The target is an RNA polymerase sigma-70 region 4 domain-containing protein from Lactobacillaceae, possibly just one domain of it: MMPNLTYRERMTIQLLRNKRAGLQPSTQQAIANKFGLSKMYVSSIVAEKQHGKKSDEWRKKFVAYAGME

The starting design is a 92-residue minibinder: SSEEVVDVILSLTPEELRMVYERGAEIFPEPAERLEPYRESMPPNELLALLDLNIREIISNSNLSPKRKEEKKRKLTTLIKKLAEEAKKASQ

Here is the predicted structure of the unmutated complex.
């Protein structure tokens, strides 16, 4: 558990751990592919530059897919 | 300043950068404080990834021209790549 890290930082660490383990997703592009989103949109959501109900829902889905639970 | 710290980091050799972050010197006021609880428990490659992320954010938020920002980001990429290559050679 990493309580002092931002969402972006935690996602960065999780993708690195997935890559080392040979698991998907290992990149934000893989997240974009999974959900049919552009890489740019995913990047803006992960960096928390997008706000509102829809982006909050996407961030939860990214958490579940990446295995950050 | 944060920009001055970035310029110092970008001037380091890969070995010097490894020594700075592995030995726990504070590099940036806010990120360093947030990462301090993890410094001894988190693998060095994860700490380096967080350092890389924070340095790129500082560059992106600076008042530099887009061309200067790209130049510094490119220097950072080269430095990180060399650090990874030296780590691989050390494991042989």
């Amino acid at each position: 558990m990493m309580p002092n890290l931002t969402y972006r930082e935690r996602m960065t660490i999780q993708l690195l751990r997935n890559k080392r383990a040979g698991l998907q997703p290992s990149t934000q592009q893989a997240i974009a592919n999974k959900f049919g989103l552009s890489k740019m949109y995913v990047s803006s959501i992960v960096a928390e530059k997008q706000h509102g109900k829809k982006s909050d829902e996407w961030r939860k889905k990214f958490v579940a897919y990446a295995g950050m639970e | 300043s944060s920009e001055e710290v970035v310029d110092v980091i970008l001037s380091l050799t890969p070995e010097e950068l490894r020594m700075v972050y592995e030995r726990g010197a504070e590099i940036f006021p806010e990120p360093a404080e947030r990462l301090e609880p993890y410094r001894e428990s988190m693998p060095p490659n994860e700490l380096l990834a967080l350092l890389d992320l924070n340095i790129r954010e500082i560059i992106s938020n600076s008042n530099l021209s887009p061309k200067r920002k790209e130049e510094k980001k490119r220097k950072l990429t080269t430095l990180i790549k060399k650090l990874a290559e030296e780590a691989k050679k050390a494991s042989q």

The site runs from a loop near the target's N-terminus into a helix, where the target's Leu5 and Ile13 offer nonpolar surface among its charged Arg8, Glu9 and Arg17. The starting design, the initial running best, meets it with helices 3 and 4. All structures here are modeled, so every effect on binding is a prediction rather than a measurement.

Q: The binder's Tyr38, in helix 3, rests against target Met2, Asn4 and Leu5 and hydrogen-bonds to the Asn4 backbone. Is the binder predicted to bind better with Y38M?

A: No, far worse. The mutant has no reliable placement on the target. Methionine is nonpolar but lacks the ring and hydroxyl that probably hold the target's loop.

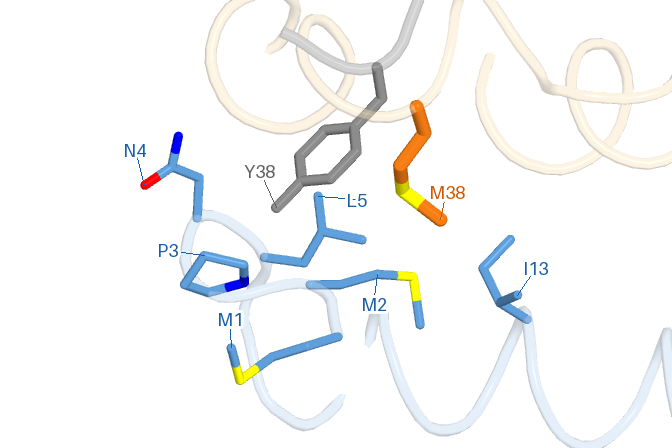
Y38M overlaid on the earlier pose near target Met2, Asn4 and Leu5, with the old side chain gray, the new one orange and target residues blue. Each close-up shows one of several predicted models, with close polar atoms joined by dashes; the text counts only contacts that most of the models share.

Q: The binder's Leu53, in helix 4, lies against target Arg8 and Glu9. For L53S, in which direction does predicted binding move, if any?

A: Sharply downward, with no convincing complex. Serine is probably too small and polar to cover the hydrocarbon stems of these charged side chains.

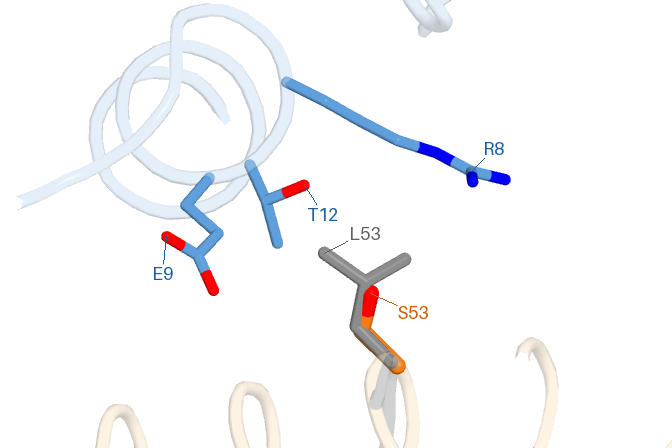
L53S overlaid on the earlier pose near target Arg8, Glu9 and Thr12.

Q: The binder's Leu35, in helix 3, only grazes target Leu5. Rate L35P: helps, hurts, or neutral?

A: It hurts predicted binding badly, leaving the docking uncertain. With so little contact to lose, the likely cause is structural: proline lacks a backbone amide hydrogen and may distort the helix carrying the binder's Arg34 and Tyr38.

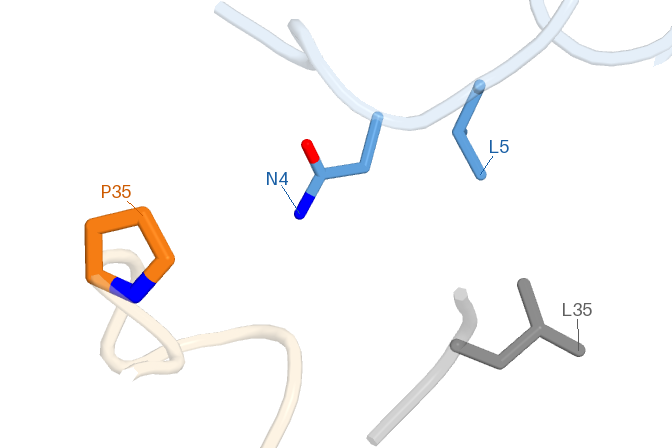
L35P overlaid on the earlier pose near target Asn4 and Leu5.

Q: The binder's Arg34 forms a salt bridge with target Glu9 and hydrogen-bonds to the target's Asn4 backbone. Binder loop residue Met42 brushes target Met2, Leu5 and Ile13. Is predicted binding better after R34K/M42L, or not?

A: It is worse, and no clear arrangement emerges. Lysine keeps the charge but may be unable to reach both partners as arginine does. The leucine could also contribute.

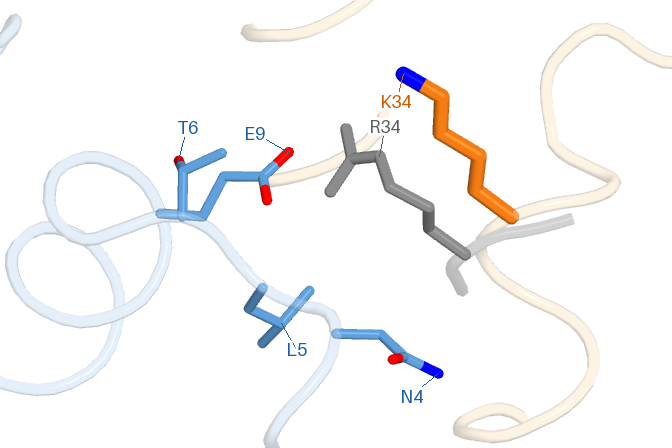
R34K beside target Asn4, Leu5, Thr6 and Glu9.

Q: R34N changes only that binder arginine, the partner of target Asn4 and Glu9. Is this mutant expected to hold the target any differently?

A: Yes, its predicted hold is far weaker, with no dependable placement. Short, neutral asparagine cannot form the salt bridge, which likely anchors helix 3.

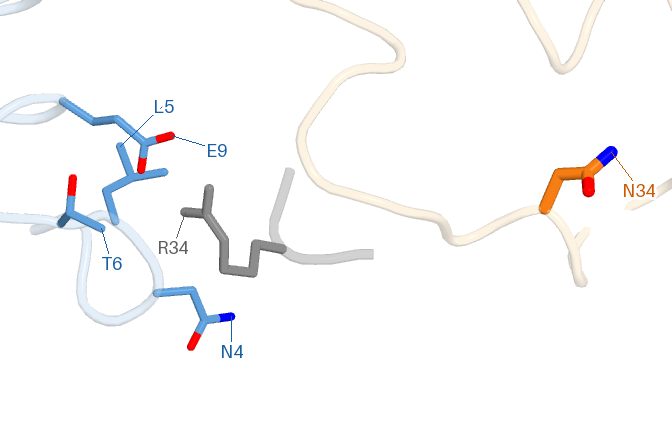
R34N overlaid on the earlier pose near target Asn4 and Glu9.

Q: The binder's Glu46, in helix 4, leans on target Ile13 and Arg17, forming a salt bridge with the latter. Does E46N give better modeled binding?

A: No, much worse, and the complex is poorly defined. Glutamate seems to suit this spot because its stem covers the isoleucine while its charge meets the arginine. Asparagine gives up both reach and charge.

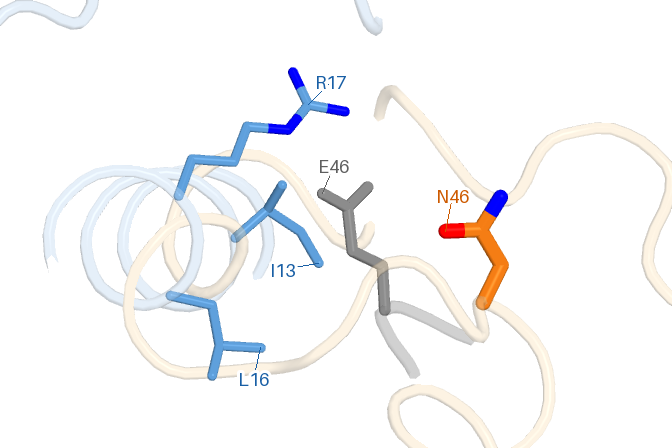
E46N overlaid on the earlier pose near target Ile13, Leu16 and Arg17.

Q: L53Y replaces the binder leucine lying against target Arg8 and Glu9. Which way, if any, does computed binding shift?

A: Strongly upward, and this mutant becomes the running best. Tyr53 lies against target Arg8 and hydrogen-bonds to target Gln28. Elsewhere, binder Asp7 gains a salt bridge with target Lys19, and binder Leu10 meets target Leu16 and Lys19. The binder's Glu46 and Leu50 stop packing against target Arg17 and Leu5, respectively, and its Asn54 loses a hydrogen bond to target Glu9. The benefit may come from the whole interface resettling.

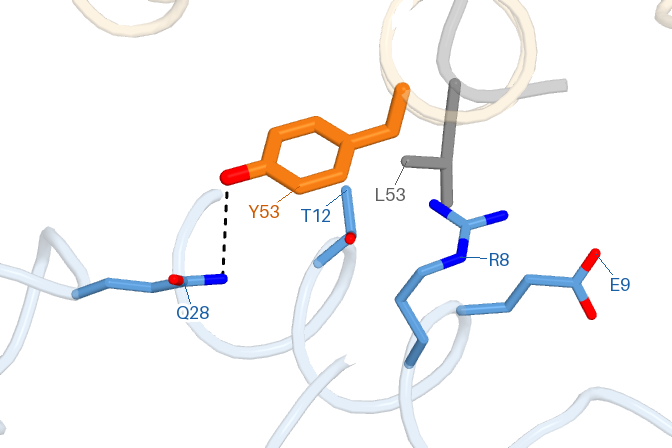
L53Y beside target Arg8, Glu9, Thr12 and Gln28.

Q: In helix 4, binder Leu50 now nestles against target Glu9, Thr12 and Ile13, while binder Asn54 hydrogen-bonds to target Arg8. Is L50F/N54Q helpful, harmful or neutral?

A: Very harmful to predicted binding, with no trustworthy docking. Both side chains grow and could crowd the target helix, but this mutant cannot separate their effects.

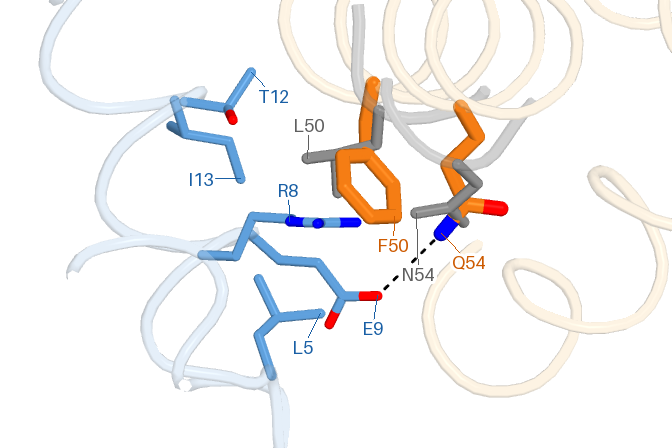
L50F/N54Q beside target Arg8, Glu9, Thr12 and Ile13.

Q: L50F alone changes the binder leucine facing target Glu9, Thr12 and Ile13. Is modeled binding better afterward, or not?

A: It is far worse, again without a settled complex. Phenylalanine is enough to do the damage, probably because its rigid ring does not fit the space leucine fills.

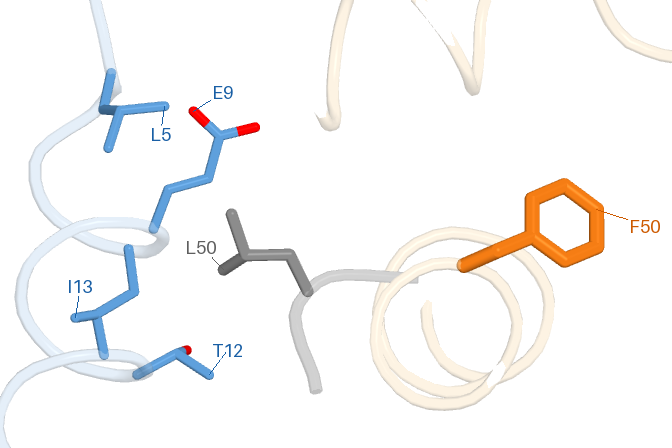
L50F overlaid on the earlier pose near target Glu9, Thr12 and Ile13.

Q: The binder's Glu46 now touches target Ile13 and Leu16 and keeps its salt bridge with Arg17. If we swap in E46Y, does the predicted grip change?

A: Yes, it weakens greatly, and the binder's position becomes uncertain. A large neutral residue fares as poorly as a small one, suggesting that the negative charge matters.

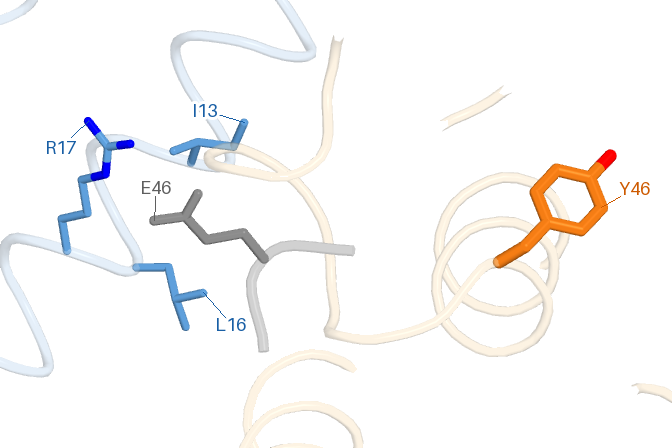
E46Y overlaid on the earlier pose near target Ile13, Leu16 and Arg17.

Q: The binder's Ile9, in helix 1, makes glancing contact with target Leu16. Is the binder expected to bind better with I9M?

A: No, worse. Methionine also just skims target Leu16, while binder Leu10 loses its packing there. The edit may disturb how helix 1 sits.

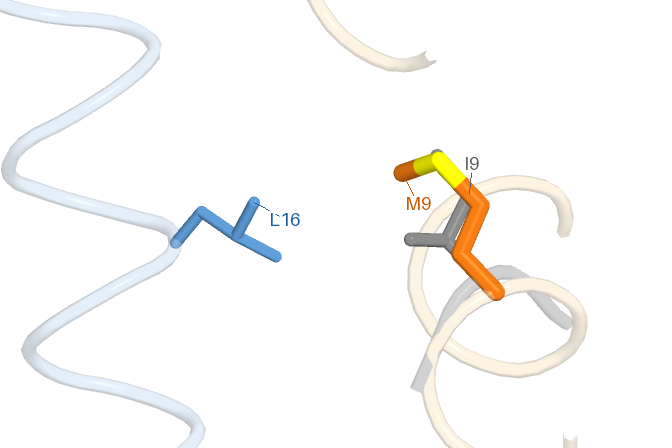
I9M beside target Leu16.

Q: The binder's Ala49, in helix 4, lightly touches target Thr12 and Leu16. For A49W, what is the direction of any predicted change in binding?

A: Steeply downward. Tryptophan presses against both residues and hydrogen-bonds to the side chain and backbone of Thr12. However, binder Asn45 loses its packing with target Leu16, binder Leu50 with target Thr12, and binder Asn54 its hydrogen bond to target Arg8. The ring likely acts as a wedge, making contacts at its neighbors' expense.

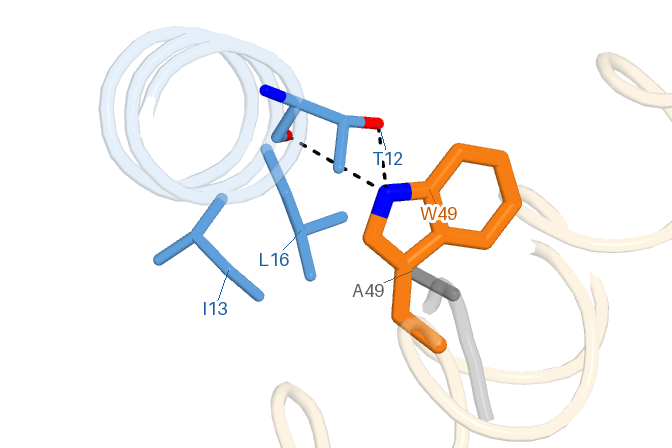
A49W beside target Thr12, Ile13 and Leu16.

Q: I9F puts a ring in place of the binder isoleucine that skims target Leu16. Does it help, hurt or make no difference?

A: It hurts computed binding. Phenylalanine makes no consistent contact with the target. The contacts explain little, though both edits here suggest that isoleucine better supports the binder's own packing.

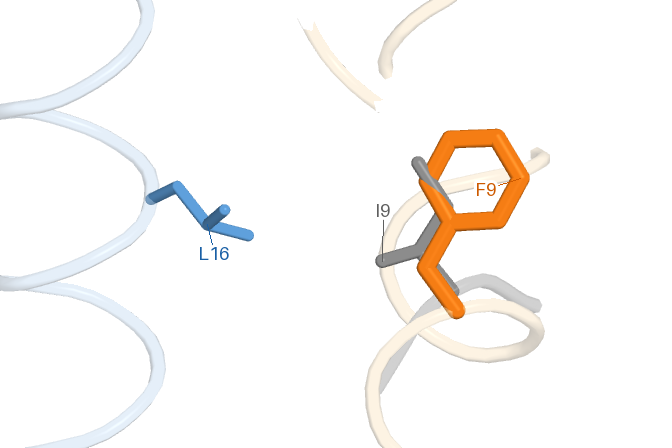
I9F beside target Leu16.

Q: The binder's Asn54 hydrogen-bonds to target Arg8. Is predicted binding better after N54H, or not?

A: Better, yes, and N54H joins L53Y in the running best. Histidine rests on target Glu9 and hydrogen-bonds to it, although binder Glu57 no longer packs against target Arg8. The imidazole ring plausibly suits glutamate by offering both a hydrogen-bond donor and a flat surface.

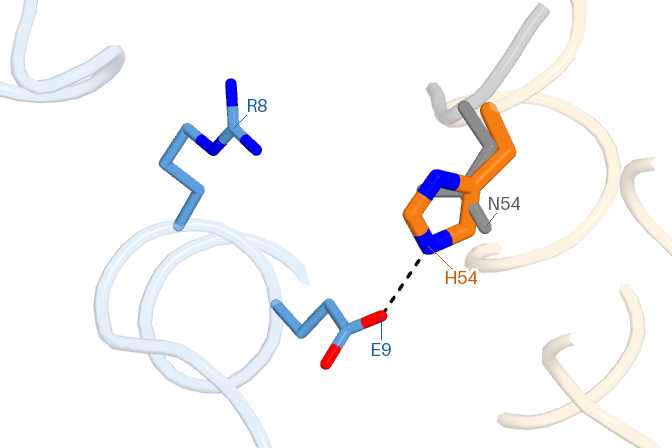
N54H beside target Arg8 and Glu9.

Q: The binder's Glu46 touches target Ile13 and pairs with Arg17, while its His54 engages target Glu9. With E46K/H54E, does the modeled binder hold on any differently?

A: Yes, it is predicted to lose much of its hold, and finds no reliable orientation. Repulsion is the likely reason, since lysine would face target Arg17 and glutamate target Glu9. Either edit or both could be responsible.

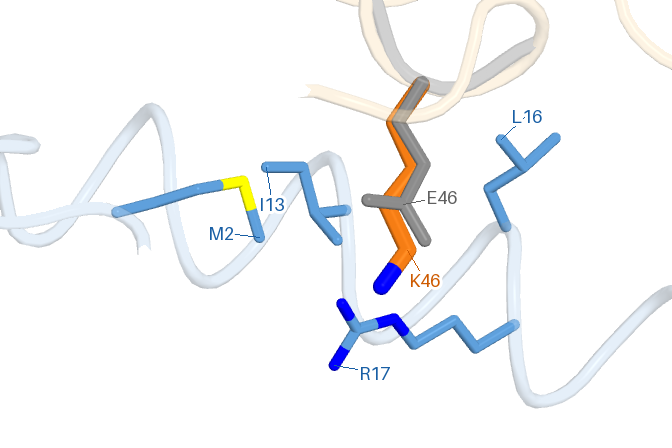
E46K overlaid on the earlier pose near target Ile13, Leu16 and Arg17.

Q: In helix 4, binder Asn45 touches target Leu16, and binder Tyr53 now lies against and hydrogen-bonds to target Arg8. Is the binder predicted to bind better with N45D/Y53L?

A: Yes, better, and both edits enter the running best. Aspartate keeps the Leu16 contact and adds a salt bridge with target Arg20, while the restored leucine covers target Arg8 and Glu9. The new charge pair is a plausible reason, given tyrosine's earlier advantage, but neither edit is tested alone in this background.

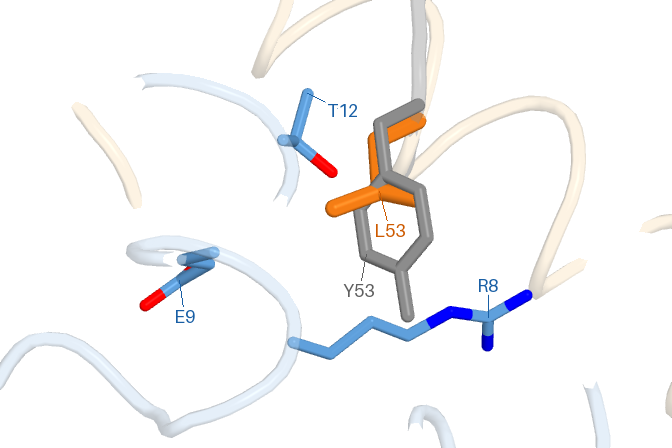
Y53L beside target Arg8, Glu9 and Thr12.

Q: The binder's Asp45 touches target Leu16 and pairs with Arg20, while its Glu57 lies along target Arg8 in a salt bridge. Which way, if any, does D45E/E57N move predicted binding?

A: It stays about level, so the running best stands. Glu45 preserves aspartate's contacts, Asn57 hydrogen-bonds to target Arg8, and binder Val6 now meets target Leu16. Both edits may be tolerated, or their effects may cancel.

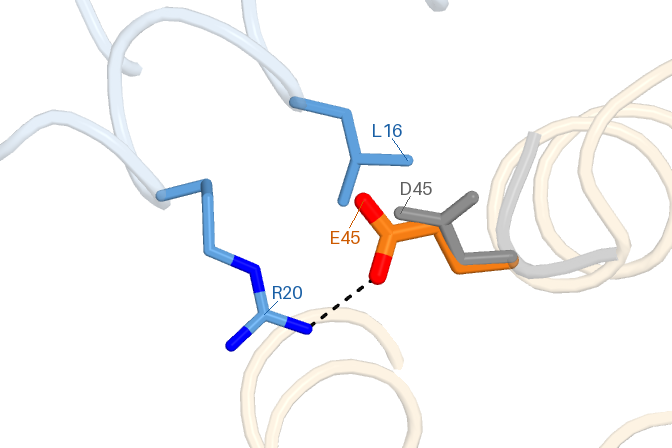
D45E beside target Leu16 and Arg20.

Q: The binder's Arg34 pairs with target Glu9, and its Tyr38 covers target Met2 and Leu5 while hydrogen-bonding to the Pro3 backbone. Rate R34H/Y38W: helps, hurts, or neutral?

A: It hurts modeled binding severely. Histidine offers Glu9 a hydrogen bond in place of the salt bridge, and tryptophan rests only on Pro3. Binder Asp7 and Leu10 also lose their hold on target Lys19, and Leu10 on target Leu16. Together, the edits may tilt the binder and lift helix 1 away.

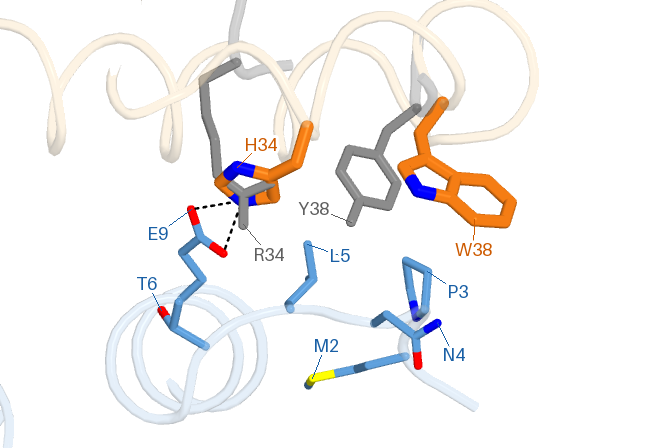
R34H/Y38W beside target Met2, Pro3, Leu5 and Glu9.

The best design overall carries N45D/N54H, with leucine back at position 53, and is predicted to bind far better than the start, through a confidently modeled interface: SSEEVVDVILSLTPEELRMVYERGAEIFPEPAERLEPYRESMPPDELLALLDLHIREIISNSNLSPKRKEEKKRKLTTLIKKLAEEAKKASQ

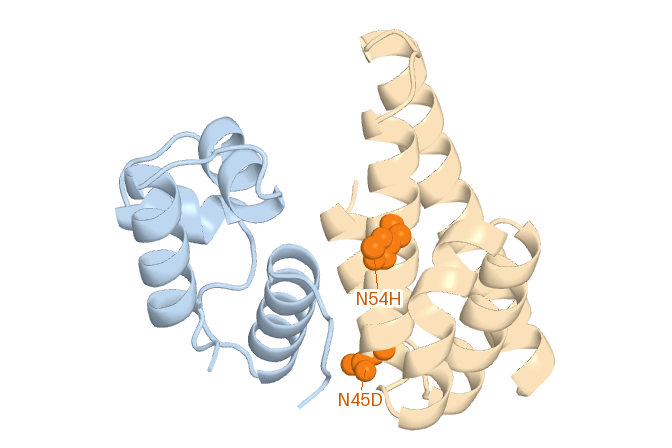
The final complex, with the target pale blue, the binder pale orange and the side chains that differ from the start as orange spheres.

The predictions favor a binder that answers the target's charges: Arg34 and His54 facing target Glu9, Glu46 facing target Arg17, and an acid at position 45 facing target Arg20. The binder's Glu57 pairs with target Arg8, though that charge may be dispensable. In helix 1, binder Asp7 pairs with target Lys19, binder Leu10 covers target Leu16, Lys19 and Arg20, and binder Glu3 touches target Thr27.

For packing, they favor binder Tyr38 on the target's loop, with Met42 alongside, and binder Leu50 against the target's helix. Binder position 53 needs a substantial side chain, leucine or tyrosine, and position 9 does best with isoleucine among the residues tried. They disfavor aromatic bulk at binder positions 49 and 50, proline within helix 3, loss of charge at positions 34 or 46, and like charges facing across the interface.